The starting design was a nanobody of 126 residues, set against a GNAT-family acetyltransferase from Halapricum.

Target sequence: MTDVSVRTAGPDDAGSILEVKRAAISELAASAYTDEQVHAWAPADSALEEYRAATTTDTFQVLVAHGDEPVVGYGVLHTDDCRIEGLFVHPSRARAGIGARLLGHLEANAALLGCRRLSVISSRNATAFYESQGYDRLEDRAREIDGVELEFVLLEKPFRH

Starting nanobody: QVQLVESGGGLVQAGGSLRLSCAASGRTPIIFAMGWFRQAQGKEREFVATIKWFGGSTYYTNSVKGRFTISRDDATNTVYLQMNSLKPEDTAIYYCAASTILLGGPLSKAEDYNYWGQGTQVTVSS

Structure prediction before any mutation:
Amino acid sequence: MTDVSVRTAGPDDAGSILEVKRAAISELAASAYTDEQVHAWAPADSALEEYRAATTTDTFQVLVAHGDEPVVGYGVLHTDDCRIEGLFVHPSRARAGIGARLLGHLEANAALLGCRRLSVISSRNATAFYESQGYDRLEDRAREIDGVELEFVLLEKPFRH
Amino acid sequence: QVQLVESGGGLVQAGGSLRLSCAASGRTPIIFAMGWFRQAQGKEREFVATIKWFGGSTYYTNSVKGRFTISRDDATNTVYLQMNSLKPEDTAIYYCAASTILLGGPLSKAEDYNYWGQGTQVTVSS
């Protein structure tokens, strides 16, 4: 039985967070995005400073999931915008409910902060996960990353009163 | 809440120069990028230039490369756009934008920015 805990990330977690994101995005090359899109989207080491800064401010809530090993998943809430900025699980631990657990923590914290709804810009392959968690698809979003266009989906979940 | 205030717009003849500035004020979250978009009459808002706060990388749309220079002052959370060799095609409302969204890319799309100024008119006469 695998034991996974969720905690607040610190700045020293930024490297592990980037590795989880990179691994999760690389897994998408065969199913949802081209190799070129995956290469453009996968974070470079130069993003380390941005993620480190994100763990040190009230603007973000950054959570990590960990077992006996280092970080296996993370989630980021933008507290002012009531938006999920990222939610990724390492492919080796995919389909073990870690994504839903991280999302549950982010949603609970968003509700405590007074958010009336929570939005996310999701990869195409993750939209079914968010829909299963009560999110409604609003519109397609395209983004250009390093000259390569990627397709994403905006979803939103209203909170009950 | 971030408030963005642009200044420096106006009327100038083709070949002239203008310098736009934009200051971020109020309760200021971490800013990852600041940049400029423009909207000409009857057209969609288009990316002009951006500067990433960490690392200082700059990005420009092709039509302004070599003519426009974006720069910043970290102490005042201010971004500048030096516009040289202006053309009538540069006529537009110029909007300052800031991103507190953790994205990692060059931030060349409007949806990458979650704070916007009210805009300043630049008119280039022939």
């Amino acid at each position: 039985m695998t034991d996974v805990s969720v905690r607040t990330a610190g700045p020293d977690d930024a490297g592990s967070i980037l590795e989880v994101k990179r691994a999760a995005i690389s897994e998408l090359a065969a199913s949802a995005y081209t190799d070129e899109q995956v290469h453009a989207w996968a974070p470079a080491d130069s993003a380390l400073e941005e993620y480190r800064a994100a763990t040190t401010t009230d603007t973000f809530q950054v959570l990590v999931a960990h077992g006996d090993e280092p970080v296996v998943g993370y989630g980021v809430l933008h507290t002012d915008d009531c938006r999920i900025e990222g939610l990724f699980v390492h492919p080796s631990r995919a389909r073990a409910g870690i994504g839903a657990r991280l999302l549950g923590h982010l949603e609970a914290n968003a509700a405590l902060l007074g958010c009336r709804r929570l939005s996310v810009i999701s990869s195409r392959n993750a939209t079914a996960f968010y829909e299963s968690q009560g999110y409604d698809r609003l519109e397609d979003r395209a983004r250009e990353i390093d000259g390569v266009e990627l397709e994403f989906v905006l979803l939103e979940k209203p909170f009950r009163h | 809440q971030v408030q963005l205030v642009e200044s420096g717009g106006g009327l100038v003849q083709a070949g002239g120069s203008l310098r736009l500035s934009c200051a971020a004020s109020g309760r200021t979250p971490i800013i990852f990028a600041m940049g400029w978009f423009r909207q000409a009459q009857g057209k969609e808002r288009e990316f002009v230039a951006t500067i990433k706060w960490f690392g200082g990388s700059t990005y420009y749309t092709n039509s302004v490369k070599g003519r426009f220079t974006i720069s910043r002052d970290d102490a005042t959370n201010t971004v500048y756009l030096q516009m040289n060799s202006l053309k009538p095609e540069d006529t537009a409302i110029y909007y300052c934008a800031a991103s507190t969204i953790l994205l990692g890319g060059p931030l060349s799309k409007a949806e990458d920015y979650n704070y916007w100024g009210q805009g300043t008119q630049v008119t280039v006469s022939s």

Residues are numbered sequentially along each chain, not by an antibody scheme. All structures and shifts in binding described here were computed, and none was checked by experiment.

The binder's CDR1 and CDR2 lay mainly against a target helix, with Ile30 on Ala53 and nearby Thr57, Phe32 on Glu50 and nearby Phe60, and Phe54 on Glu49, Glu50 and Ala53. In CDR3, Leu102 packed against the target's Glu50, Tyr51 and Phe60, while Leu103, Lys109 and Asp112 met the strand carrying Arg143 and Glu144.

The first design, Ile30Tyr/Ile101Val/Leu102Pro, ranked far worse than the start. It could not be placed reliably on the target, so its contacts are unknown. Leu102 had made a backbone hydrogen bond to target Glu85, and proline has no amide hydrogen to donate. That is a plausible cause, though the other changes may have contributed.

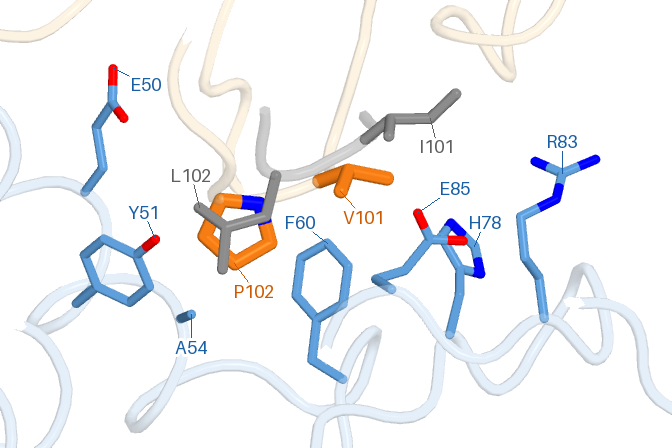
Leu102Pro and Ile101Val near target Glu50, Tyr51, Phe60, Arg83 and Glu85, with old side chains gray, new ones orange and target residues blue. In every panel, a dashed line is a polar contact in that particular model; the text follows the consensus of the predictions, so the two can differ.

Ser108Tyr/Glu111Leu ranked worse, again without a dependable pose. These CDR3 residues had only grazed the target's Glu144 and Ala142, so the old contacts do little to explain the loss.

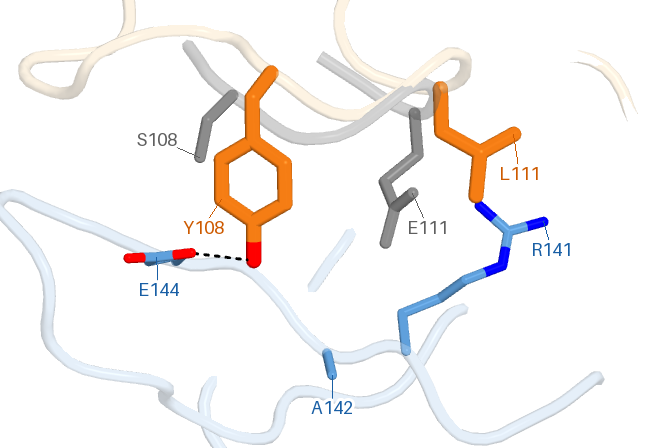
Glu111Leu and Ser108Tyr beside target Arg141, Ala142 and Glu144.

Leu102Phe/Asn114Lys is expected to hurt binding greatly. No trustworthy pose emerged. The pair enlarged a closely packed CDR3 side chain and removed the asparagine that had hydrogen-bonded to target Asp81, and either could have mattered.

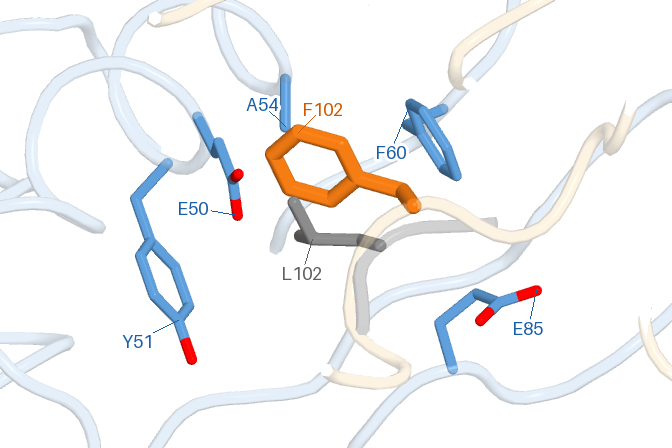
Leu102Phe among target Glu50, Tyr51, Ala54, Phe60 and Glu85.

With Phe54Trp/Asp112Glu, the design ranked worse. Tryptophan covered the same target residues as phenylalanine, and glutamate kept the salt bridge to target Arg143 while adding some packing. The contacts give no clear reason for the decline.

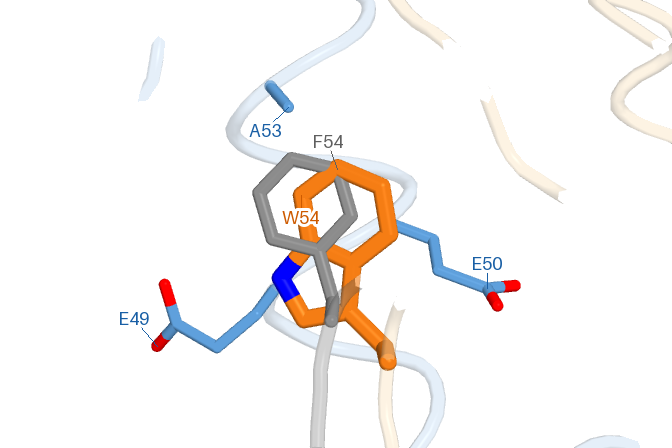
Phe54Trp against target Glu49, Glu50 and Ala53.

Phe54Arg/Thr100Ser/Tyr115Lys also ranked worse, and its placement was uncertain. Arginine might seem suited to the target's Glu49 and Glu50, but it gave up a ring that had packed on them. Thr100 had hydrogen-bonded to target His78, and Tyr115 had merely brushed Asp80. The start remained the running best.

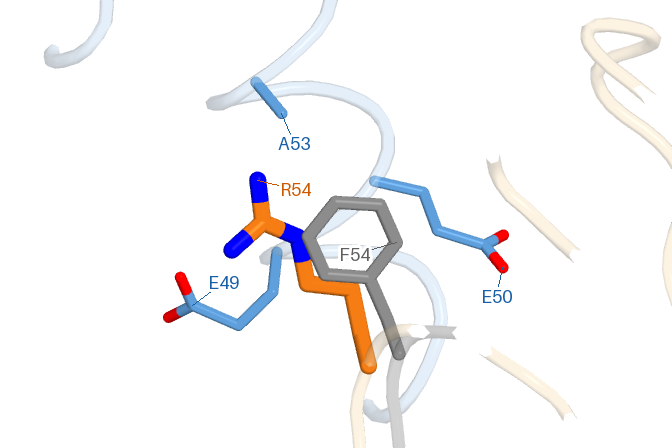
Phe54Arg by target Glu49, Glu50 and Ala53.

Tyr59Glu/Pro106Leu is expected to help binding greatly, and it became the running best. Pro106 had scarcely reached the target, whereas Leu106 hydrogen-bonded through its backbone to target Asp146. Removing proline frees a backbone amide, which probably allowed this pairing. Glu59, in CDR2, only skimmed target Gly147. Elsewhere, Ile30 gained packing on the target's Thr59 and Phe60, and Ile101 on Arg143, while Thr100 lost its backbone bond to His78.

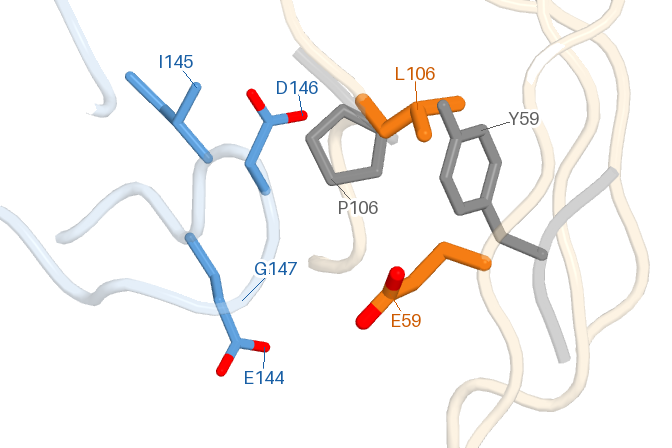
Pro106Leu and Tyr59Glu beside target Glu144, Ile145, Asp146 and Gly147.

Ile30Leu/Leu106Phe ranked about level with the running best and was not kept. Phe106 preserved the bonds to target Asp146, as suits an interaction made by the main chain. Leu30 held the target's Ala53, Thr57 and Phe60 but lost Thr59, and Leu102 shed some packing.

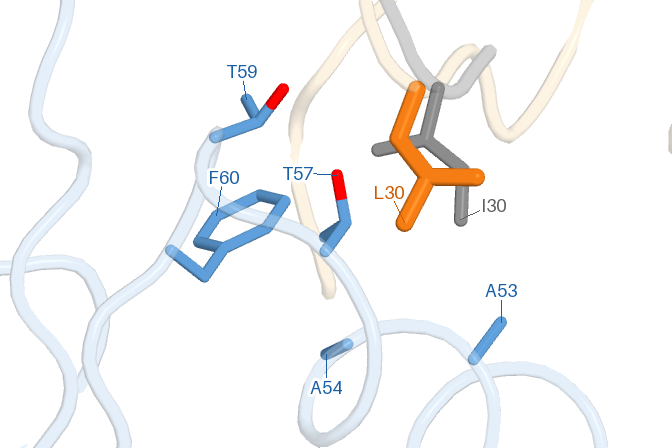
Ile30Leu near target Ala53, Thr57, Thr59 and Phe60.

Gly104Arg/Leu106Arg ranked far worse, and the binder shifted on the target. Gly104 had made a backbone hydrogen bond to target Glu50, but Arg104 lay against Trp41 and Ile145 instead. Arg106 held no lasting contact, so the Asp146 bonds were gone, as was the salt bridge from binder Lys52 to Glu50. Two long cationic side chains may have been more than this stretch of CDR3 could accommodate.

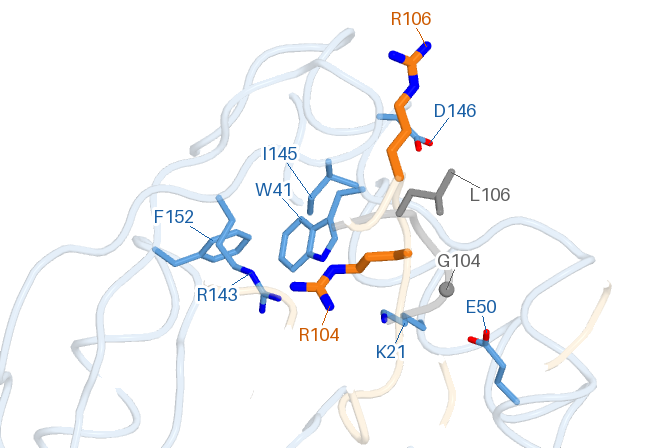
Gly104Arg and Leu106Arg near target Trp41, Glu50, Arg143, Ile145 and Asp146.

For Pro29Ser/Ile30Ala, the prediction was a large loss of binding. Ile30 had spanned the target's Ala53, Thr57, Thr59 and Phe60, while alanine reached only Thr59. Position 29 was marginal before and after, and several CDR3 contacts also disappeared. The patch under position 30 appears to need more than a methyl group.

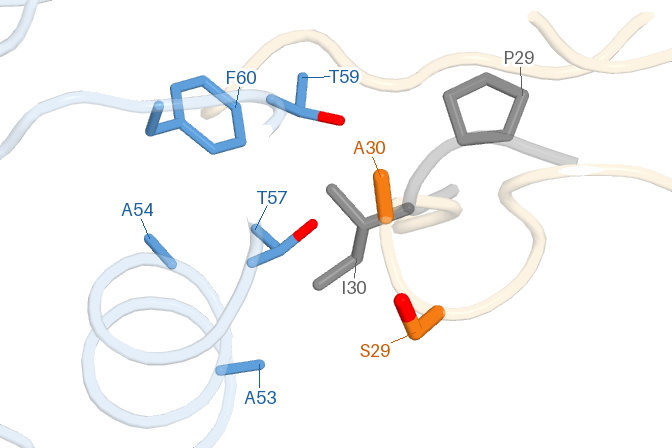
Ile30Ala and Pro29Ser by target Ala53, Thr57, Thr59 and Phe60.

Phe32Leu/Glu59Tyr ranked better and was carried forward. Leu32 packed on the same target residues as phenylalanine, Glu50 and Phe60, and the restored Tyr59 lay against Asp146 and Gly147. New backbone hydrogen bonds ran from Ile30 to target Thr59 and from Leu103 to Lys21, though Gly104 lost its bond to Glu50. Glu59 was evidently dispensable, which points toward position 106 as the source of the earlier gain.

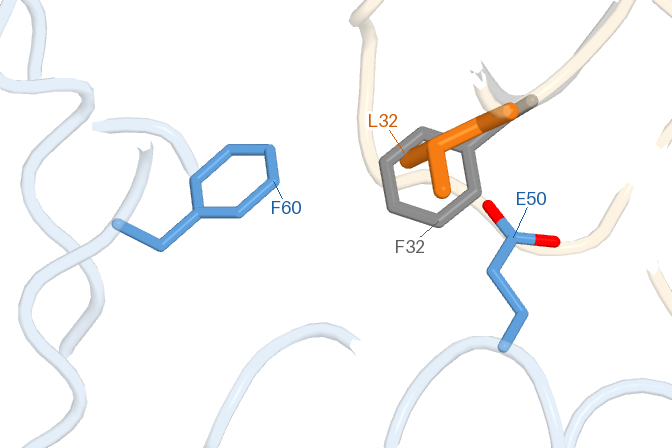
Phe32Leu against target Glu50 and Phe60.

Ile30Leu/Ala33Leu/Leu106Phe is expected to help, and it took over as the running best. Leu30 and Phe106 kept their predecessors' contacts, and position 33 made no steady contact with either side chain. Gly104 regained target Glu50, while the Lys52 salt bridge and Leu103's bond to Lys21 were lost. The changes at 30 and 106 had been neutral before, so Leu33 may have helped shape the loops. However, positions 32 and 59 also differed by then, leaving the credit uncertain.

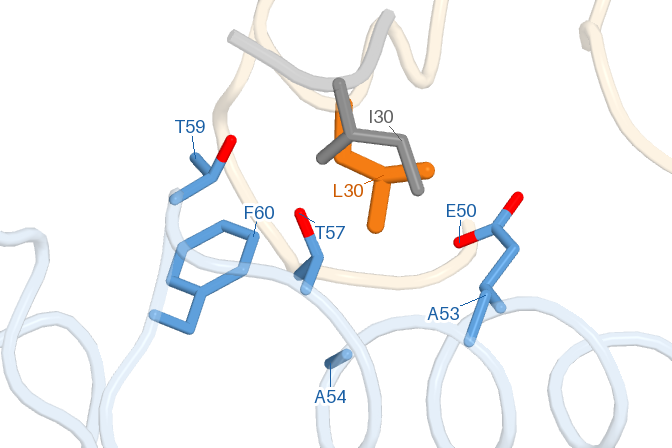
Ile30Leu among target Ala53, Thr57, Thr59 and Phe60.

Thr100Ser/Leu103Ile left the ranking essentially unchanged and was not adopted. Serine's hydroxyl kept the hydrogen bond to target His78, and isoleucine stayed on Ile145 while losing Arg143. These conservative changes seemed to be tolerated.

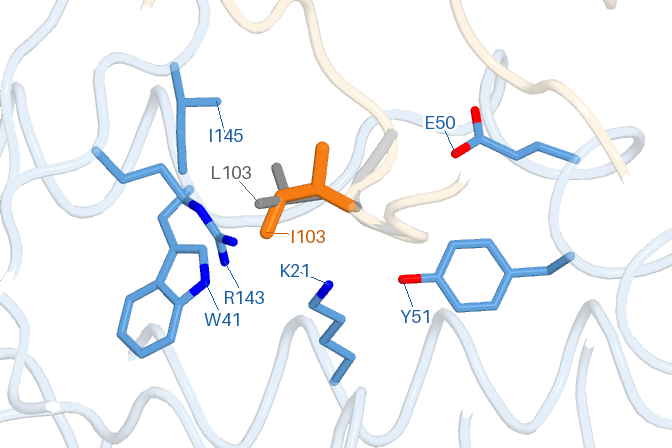
Leu103Ile near target Arg143 and Ile145.

Thr100Tyr/Ser108His ranked far worse. Tyr100 traded the hydrogen bond to target His78 for packing and a bond to Asp81, and binder Asn114 lost its own bond to Asp81. His108 made new contacts along the target's Glu144, Asp146 and Gly147, but Leu32 came off Phe60. The bulkier residues may have gained their contacts by displacing more useful ones.

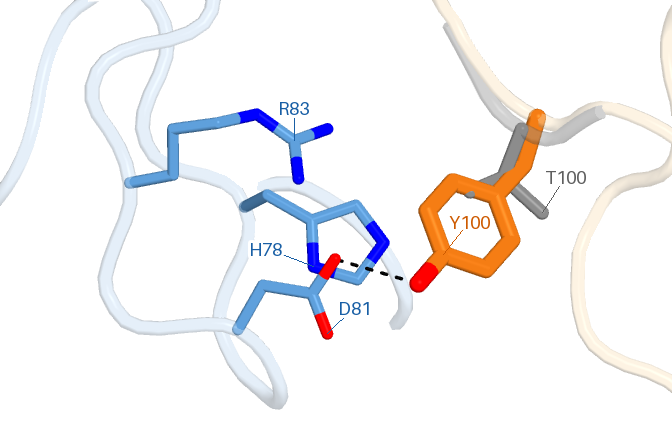
Thr100Tyr beside target His78, Asp81 and Arg83.

Arg27Lys/Leu103Lys/Tyr115Asn is expected to hurt badly. Leu103 had packed on the target's Arg143 and Ile145, and lysine instead put a positive charge close to that arginine. Repulsion is a likely contributor, since positions 27 and 115 lost only faint contacts. Phe106 gained packing, but Leu30, Leu32 and Ile101 each lost some.

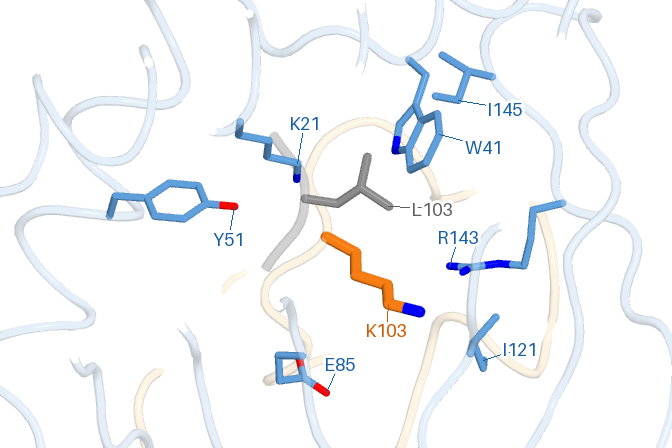
Leu103Lys near target Lys21, Glu85, Arg143 and Ile145.

Phe54Arg/Leu103Glu likewise ranked far worse. Glu103 formed a salt bridge with target Lys21 and a hydrogen bond to Tyr51, but left Arg143 and Ile145 and sat against the like-charged Glu85. Arg54 lost target Ala53 and formed no salt bridge with Glu49 or Glu50. With both charges appearing in much poorer designs, position 103 probably prefers a nonpolar side chain.

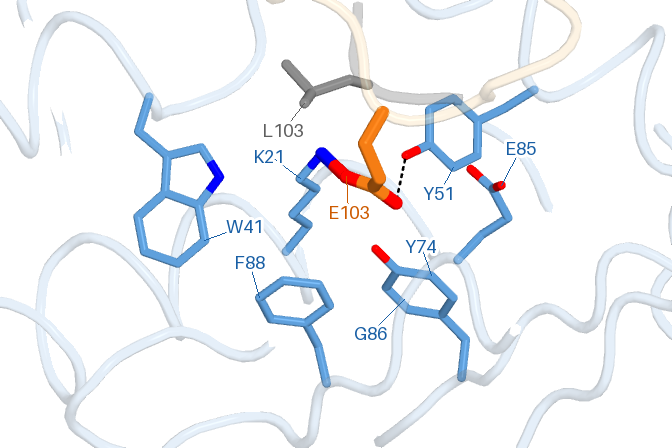
Leu103Glu among target Lys21, Tyr51 and Glu85.

Leu32Ile/Ile101Thr/Leu102Phe ranked worse than the running best. Ile32 lost target Phe60, and Thr101 only grazed Arg143, where isoleucine had packed. Phe102 kept most of leucine's contacts, including the backbone bond to target Glu85, but lost Glu50. The ring could therefore fit, and the decline may reflect thinner packing across all three positions.

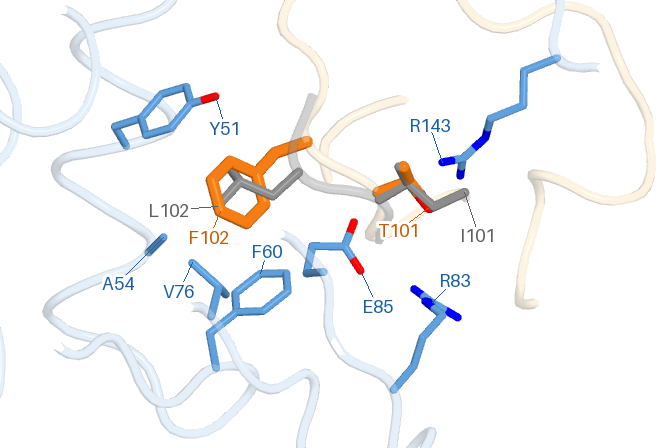
Leu102Phe and Ile101Thr near target Tyr51, Phe60, Val76, Glu85 and Arg143.

The best design overall was the one produced by Ile30Leu/Ala33Leu/Leu106Phe. It differed from the start by Ile30Leu/Phe32Leu/Ala33Leu/Pro106Phe, ranked far better, and had a confidently predicted interface.

Final nanobody: QVQLVESGGGLVQAGGSLRLSCAASGRTPLILLMGWFRQAQGKEREFVATIKWFGGSTYYTNSVKGRFTISRDDATNTVYLQMNSLKPEDTAIYYCAASTILLGGFLSKAEDYNYWGQGTQVTVSS

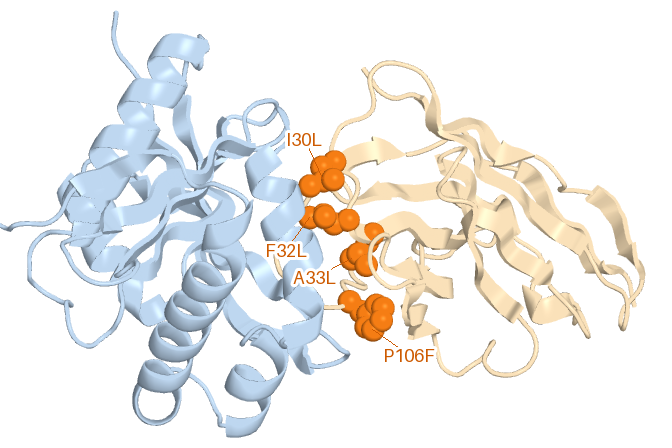
The whole final complex, with the target pale blue, the binder pale orange and the side chains that differ from the start as orange spheres.

The predictions favor a binder that covers the target's surface around Glu50, Ala53 and Phe60 with nonpolar side chains: leucine or isoleucine at 30, leucine at 32 and 102, and phenylalanine at 54. Leu33 belongs to the best combination, although it made no steady contact. Along the target's Arg143 to Asp146, they favor aliphatic residues at 101 and 103, aspartate at 112 for the salt bridge, and leucine or phenylalanine at 106, whose backbone can pair with Asp146. A small hydroxyl at 100 suits target His78, and Gly104, Ser108 and Asn114 supply further hydrogen bonds.

The predictions argue against proline at 102 or 106, alanine at 30, extra bulk at 100 or 108, and charge at 54, 103, 104 or 106. These cautions all come from combined changes, so each is an inference. Although the target's face is rich in acidic residues, the models preferred close packing and backbone hydrogen bonds to added positive charge.